# A minibinder and its variants against a response regulator

We began with a helical minibinder of 76 residues, with its second and third helices laid against a response regulator from Alphaproteobacteria. Every structure and binding outcome here was computed, not measured.

The target: MTDNAQSIRVLVAEDDDLLLQLLEHKLIQQGYAVTCVEDGEHALDAARADKPDLIVLDGMMPGMDGFDVLRNLKEGDDTRDIPVVMLTARVMERDIVNGLTLGAEEYLVKPFMPEELVVRIKRLIDSKVRK

The starting binder: SFREILERAISILRKVGTPVANKFISIIEKFIKKLDGIPASQIRSIIEFLIQLLAEAFPDNPEFLRELEEIYRDFQ

Predicted starting complex, target first:
């Protein structure tokens, strides 16, 4: 059961400002509290400071890319339990396996439908709530 | 072209004339200004995401949805 008295907090990390605005729009429309960052270092800082309920993480970012961020999140005691949805243009089977091996809960290949993201987020949030 | 597709989206959004439509126009106008700096495959991915969001934003406007479908067909 989702906590209806408190918005689910989603951190979105995407270096393309326009895609980030579109993702933010969609997720706010779904009732989520959204924090947006544009690079991997800010994603780690925000995850550690805010402890979001879920992270949407682009795999391709300059500097520290999304897979580096994912590794750091899953190695940290205070962040490893935060579910991560990876967004990527990478379609190679090895890249998908590497993301899942690092502990990503979901993996979406661009282009994806906005509803695909929403369904995956809802599934992960619901799975965090005890039956 | 990507620019032409985006300008057509703005045109049909202006016909809607709501605050939500105006917010999308602002986002699209910023996107058009940055097209030269973005790889074509990424532009295509963003446009596909945008078109789906527009379809969801105005579900009770069949004329808008019809025009949007034409834009999407030409984008393909």
């Amino acid at each position: 059961m989702t906590d209806n008295a408190q918005s689910i907090r989603v951190l979105v990390a995407e270096d393309d400002d326009l895609l980030l605005q579109l993702l933010e729009h969609k997720l706010i429309q779904q009732g989520y509290a959204v924090t947006c960052v544009e690079d991997g270092e800010h994603a780690l800082d925000a995850a550690r400071a805010d402890k979001p309920d879920l992270i949407v993480l682009d795999g391709m970012m300059p500097g520290m890319d999304g897979f580096d961020v994912l590794r750091n999140l899953k190695e940290g005691d205070d962040t490893r339990d935060i579910p991560v949805v990876m967004l990527t243009a990478r379609v190679m089977e090895r890249d998908i396996v590497n993301g899942l091996t690092l502990g990503a809960e979901e993996y979406l290949v661009k282009p994806f439908m906005p509803e695909e993201l929403v369904v995956r987020i809802k599934r992960l949030i619901d799975s965090k709530v005890r039956k | 072209s990507f620019r032409e597709i985006l300008e057509r989206a703005i045109s049909i959004l202006r016909k809607v004339g709501t605050p939500v439509a105006n917010k999308f126009i602002s986002i699209i106008e910023k996107f058009i200004k940055k097209l030269d700096g973005i790889p074509a495959s990424q532009i295509r991915s963003i446009i596909e995401f945008l078109i789906q969001l527009l379809a969801e934003a105005f579900p009770d406007n069949p004329e808008f949805l019809r025009e949007l479908e034409e834009i999407y067909r030409d984008f393909q």

On binder helix 3, F49 sat among the target's L19, L22, L23, F112 and P114, with binder L50 and L53 alongside. Binder E48 and Q52 rested on target P111 and P114, respectively. From helix 2, F24, I27 and F31 met target H25, L22 and L18. Salt bridges joined binder K34 to target D17 and binder E56 to target K26.

## Round 1: E56I

With E56I in helix 3, the binder was predicted to hold the target more loosely. The glutamate had paired with target K26, despite lying near the like-charged E115. Isoleucine removed both attraction and repulsion, and the variant could not be placed reliably. We kept the starting design.

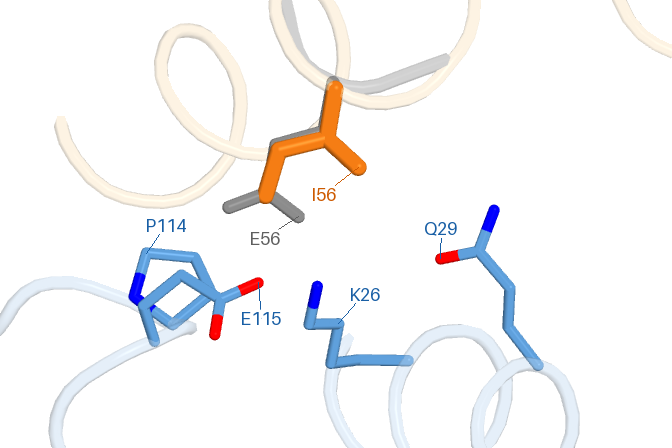
E56I laid onto the earlier pose, with the old side chain gray, the new one orange, and target K26, Q29, P114 and E115 blue. These views use one predicted model apiece and draw its polar contacts as dashes; the text goes by what most predictions agree on, which may be fewer bonds.

## Round 2: E56F

The outcome of E56F was a predicted loss of binding. An aromatic ring could not form the salt bridge either, and the pose was again uncertain. The attraction to target K26 probably outweighed the repulsion from E115, and binder E56 stayed.

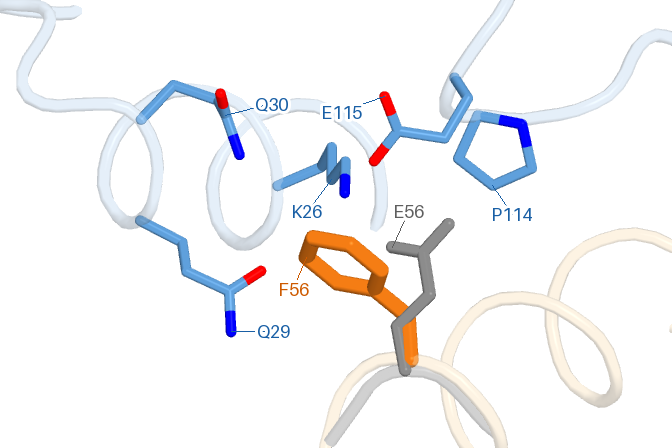
E56F laid onto the earlier pose, near target K26, Q29, Q30 and E115.

## Round 3: I46T

For I46T, also in helix 3, the computed call was better. Isoleucine had only grazed target D16, L19 and L22. Threonine hydrogen-bonded to D16 and nestled against L18 and L19, its hydroxyl and methyl apparently suiting this border between acidic and greasy surfaces. This became the best design so far.

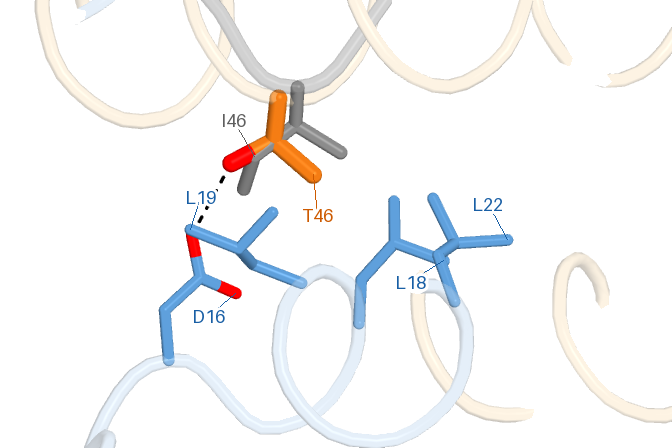
I46T beside target D16, L18, L19 and L22.

## Round 4: E48R and F49N

Swapped into the best design so far, E48R and F49N severely impaired predicted binding. Binder E48 had leaned on target P111, and F49 had filled the hydrophobic patch between the target's leucines and F112. The variant found no dependable pose. A small polar asparagine in that patch was the likely culprit, but the mutations came together, and both were dropped.

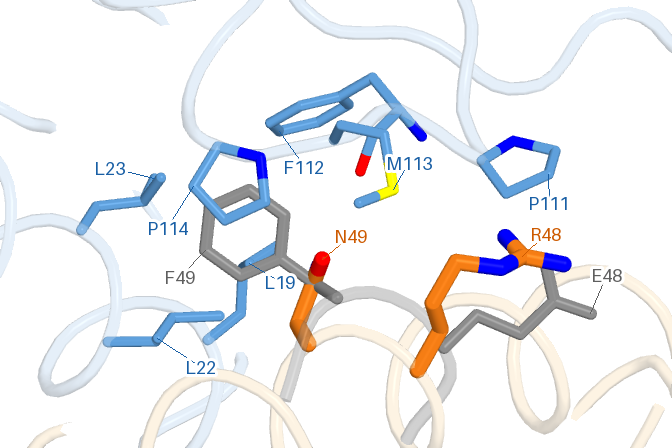
E48R and F49N near target L19, L22, L23, P111 and F112.

## Round 5: I27L and F31Y

The predicted effect of I27L with F31Y, both in helix 2, was strongly favorable. Leucine lay against target Q21, as isoleucine by then did. Tyrosine kept the ring's contact with target L18 and added packing and a hydrogen bond to D16. Elsewhere, binder T46 settled against target D16, and binder L53 reached target H25. The new hydroxyl offered a tempting explanation, though this round could not divide the credit. Both mutations went forward.

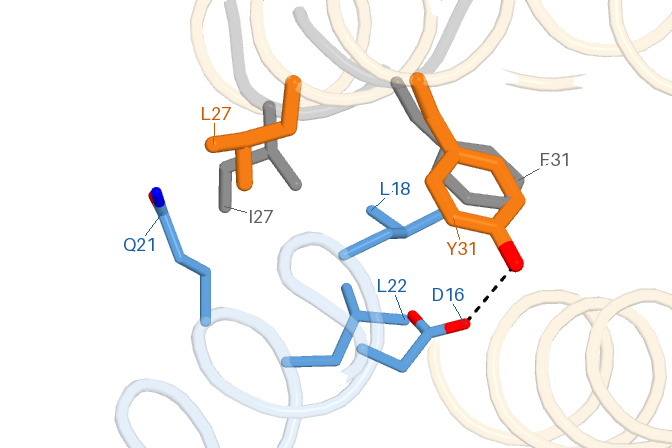
I27L and F31Y beside target D16, L18, Q21 and L22.

## Round 6: Y31R

Once Y31R was in place, the modelled binder held on far more loosely. Arginine still touched target L18 and formed a salt bridge with D16, but neither it nor binder T46 packed against that aspartate. A snug fit seemed to matter more here than an opposite charge, so tyrosine remained.

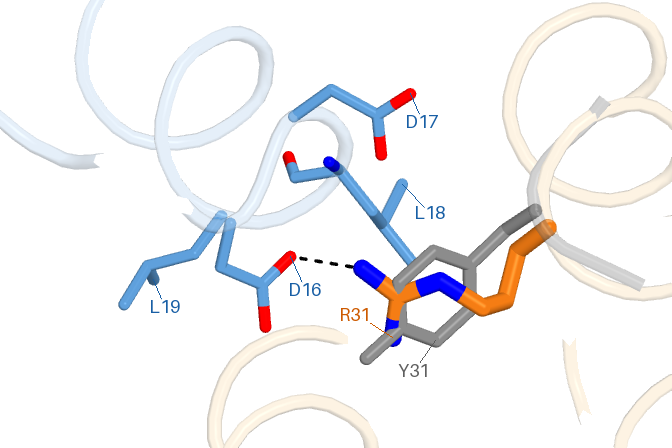
Y31R near target D16, D17, L18 and L19.

## Round 7: Y31H

The outcome of Y31H was a large loss of predicted binding. Histidine retained the contact with target L18 but lost both the hydrogen bond and the packing with D16, probably because it lacked tyrosine's reach. We kept binder Y31.

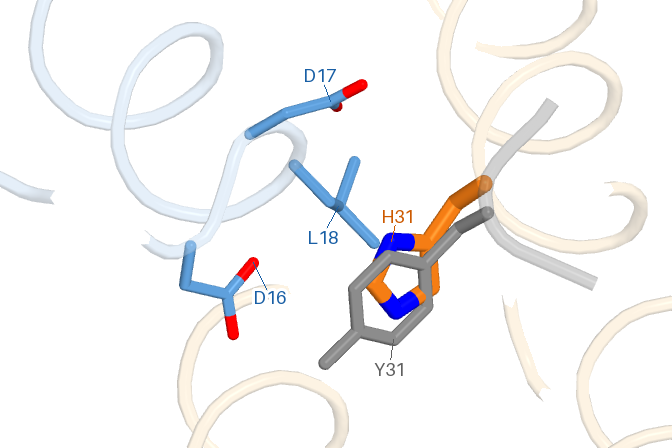
Y31H near target D16, D17 and L18.

## Round 8: E48Q

For E48Q, back on helix 3, the computed call was no real difference. Glutamine rested on target P111 just as glutamate had, suggesting that the charge contributed little. The mutation was not retained.

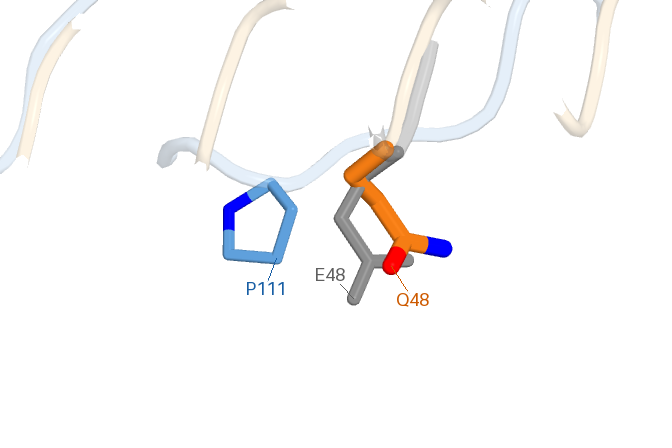
E48Q beside target P111.

## Round 9: L27T

Introduced into the best design so far, L27T weakened predicted binding. Leucine had lain against target Q21. Threonine did too, adding a hydrogen bond to it and a contact with L18, but a salt bridge between binder K30 and target D17 disappeared. That loss, or threonine's smaller nonpolar surface and poorer fit to a helix, may have outweighed the gains. Leucine stayed.

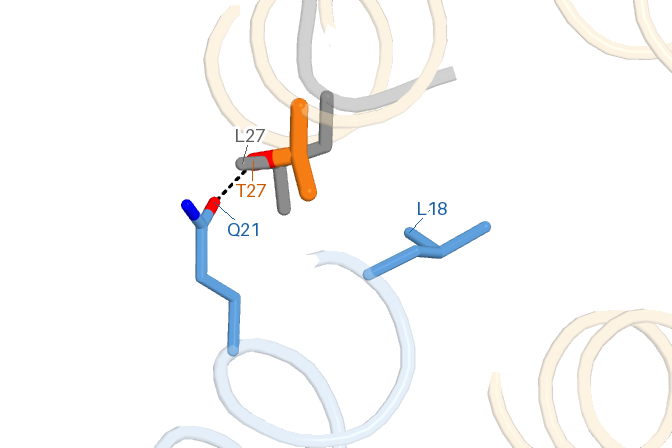
L27T beside target L18 and Q21.

## Round 10: Q52Y

The predicted effect of Q52Y was essentially nil. From helix 3, glutamine and tyrosine each lay against target M113 and P114, so the larger ring found no new partner. We stayed with glutamine.

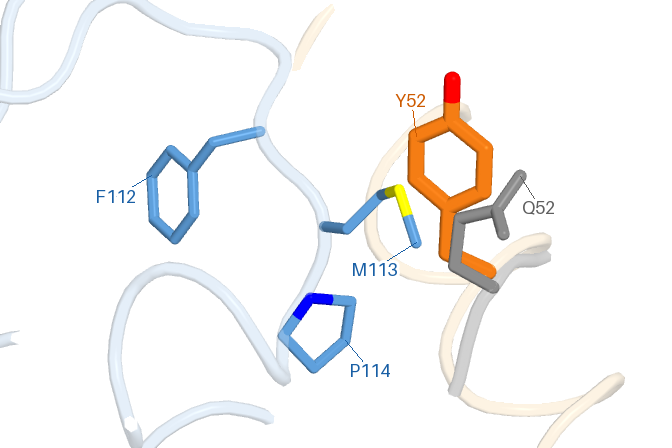
Q52Y near target F112, M113 and P114.

## Round 11: Q42K

With Q42K in helix 3, the design was expected to bind much as before. Glutamine had touched and hydrogen-bonded to target D16. Lysine instead made salt bridges with target E14, D15 and D58, and a hydrogen bond to the M60 backbone. However, it approached the positive target K110, while binder K30 lost its bridge to target D17 and binder L53 left target H25. Gains and costs plausibly cancelled, and glutamine remained.

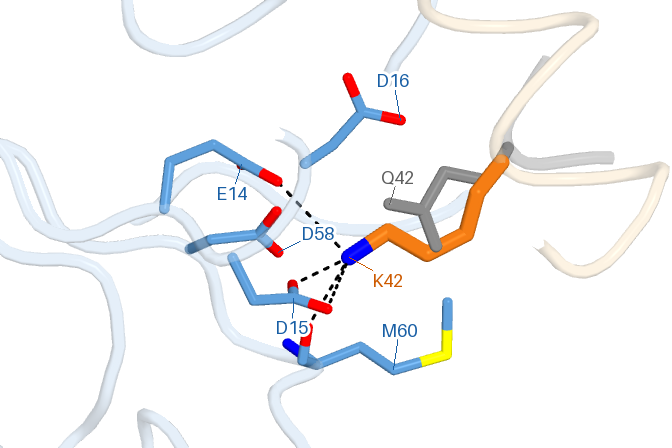
Q42K among target E14, D15, D16, D58 and M60.

## Round 12: E56M

The result of E56M was a steep loss of predicted binding. Where glutamate had paired with target K26, methionine found no lasting partner, and the pose shifted. Binder K30, Q42 and L53 lost, respectively, their salt bridge to target D17, hydrogen bond to D16 and contact with H25. As with isoleucine and phenylalanine, this pointed to binder E56 as an anchor, and we kept it.

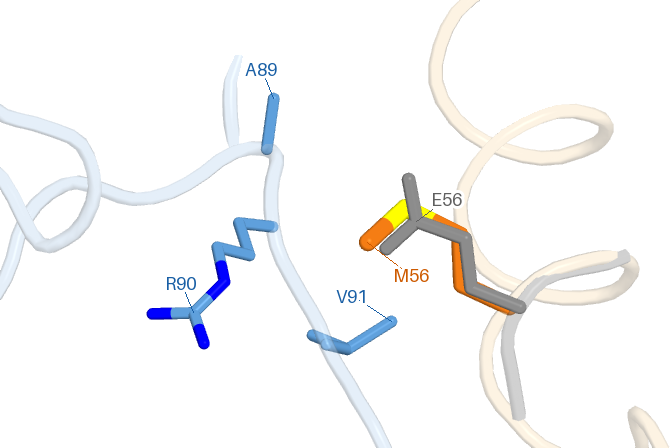
E56M with the old binder laid onto the new pose, near target A89, R90 and V91.

## Round 13: Y31F and F49M

For Y31F with F49M, the computed call was far worse. Without its hydroxyl, binder residue 31 kept target L18 but let go of D16. Binder Q42 also lost its hold on that aspartate, and binder T46 stopped packing against it. Methionine reached only target L19 and F112, giving up L22, L23 and P114. Either mutation could have done the damage, and neither went forward.

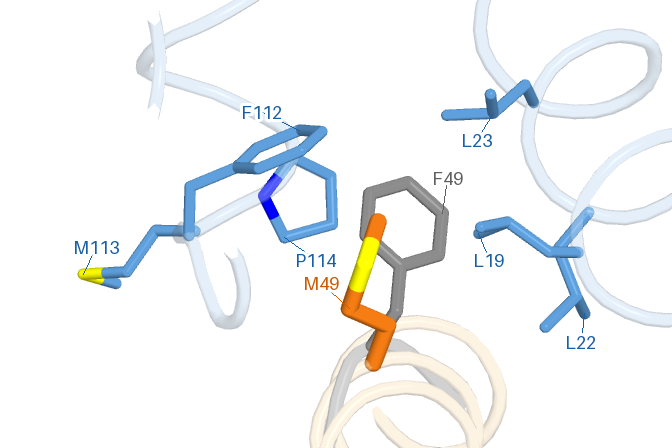
F49M among target L19, L22, L23, F112 and P114.

## Round 14: E48F

Swapped into the best design so far, E48F boosted predicted binding. Glutamate had touched only target P111, whereas phenylalanine spread across P111, F112 and M113. Since removing the charge with glutamine had changed little, the gain probably came from covering this hydrophobic loop. We carried F48 forward.

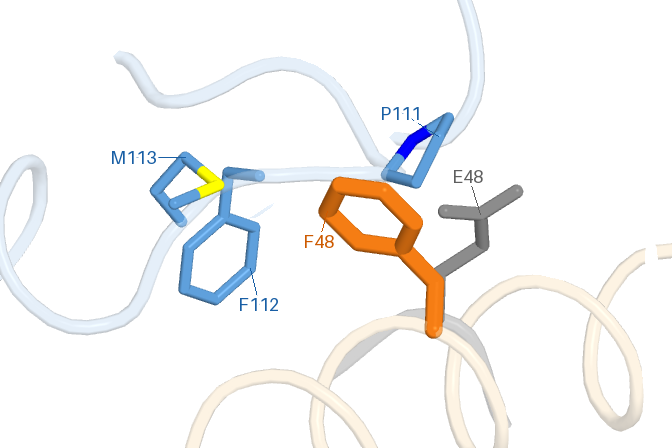
E48F beside target P111, F112 and M113.

## Round 15: L27F

The predicted effect of L27F was neutral. The ring met target Q21 as leucine had, while binder L53 lost touch with target H25. This helix 2 position apparently tolerated extra nonpolar bulk without profiting from it, so leucine stayed.

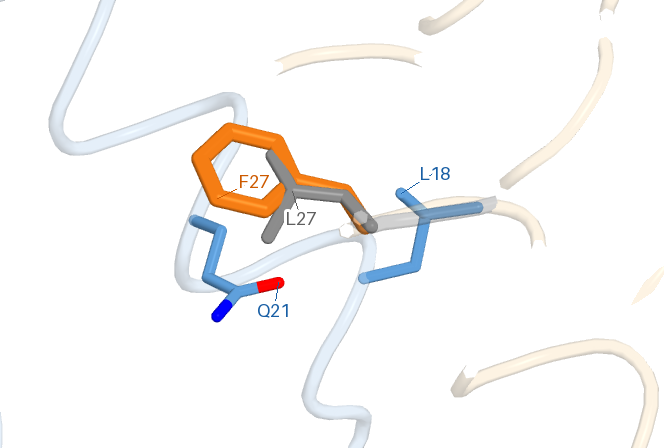
L27F beside target L18 and Q21.

## Round 16: Q42R

With Q42R, the modelled binder held the target about as before. Glutamine by now hydrogen-bonded to both target D16 and K110. Arginine traded those bonds for salt bridges with target E14, D15 and D58, while bringing its charge close to that of K110. As with lysine, the trade looked even, and we kept glutamine.

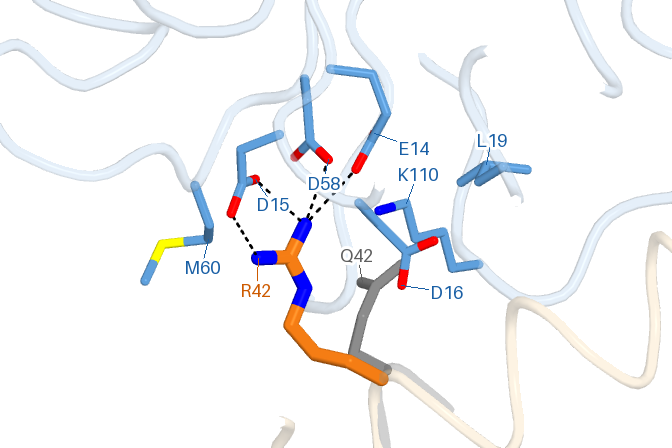
Q42R among target E14, D15, D16, D58 and K110.

## Round 17: Q42A

The outcome of Q42A was no real change in predicted binding. Alanine gave up glutamine's hydrogen bonds and merely brushed target D16, so the contacts did not explain the result. Perhaps those bonds were worth little more than bonds to water. The mutation was not kept.

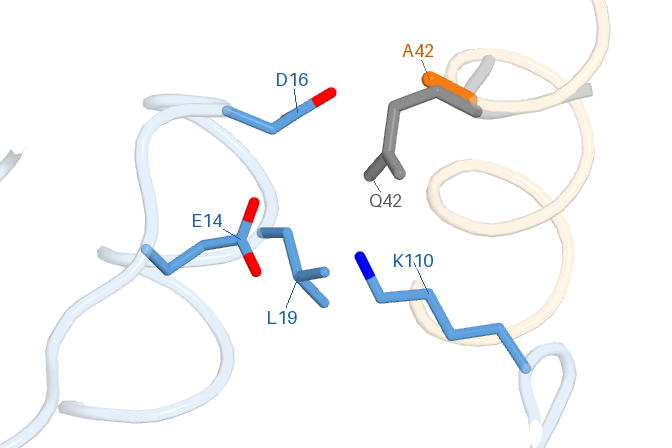
Q42A near target E14, D16, L19 and K110.

## I27L, F31Y, I46T and E48F together

The best design overall came from round 14. It had a confidently modelled interface and was predicted to bind far better than the start.

Its sequence: SFREILERAISILRKVGTPVANKFISLIEKYIKKLDGIPASQIRSTIFFLIQLLAEAFPDNPEFLRELEEIYRDFQ

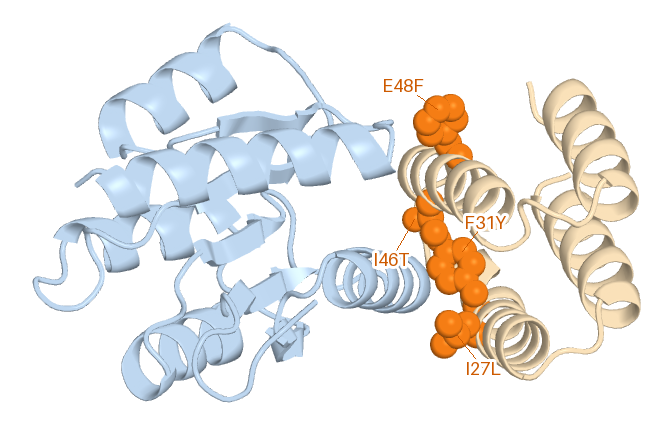
The whole final complex, with the target pale blue, the binder pale orange, and binder L27, Y31, T46 and F48 as orange spheres.

So what did this target want? The predictions favored a hydrophobic center, with binder F49 in the patch around target L19, L22 and F112, flanked by binder L50 and L53, and an aromatic ring at binder position 48 covering the target's P111 to M113 loop. Around target D16, they favored side chains that both packed and hydrogen-bonded, namely binder Y31 and T46. Opposite target K26, they favored glutamate at binder position 56.

There was more freedom at binder positions 42 and 52, where the mutations tried made little difference, and at 27, where leucine and phenylalanine served alike. The things to avoid in the binder, by these predictions, were nonpolar residues at 56, arginine or histidine at 31, and threonine at 27. Replacing F49 also looked risky, although it was only ever changed alongside another mutation.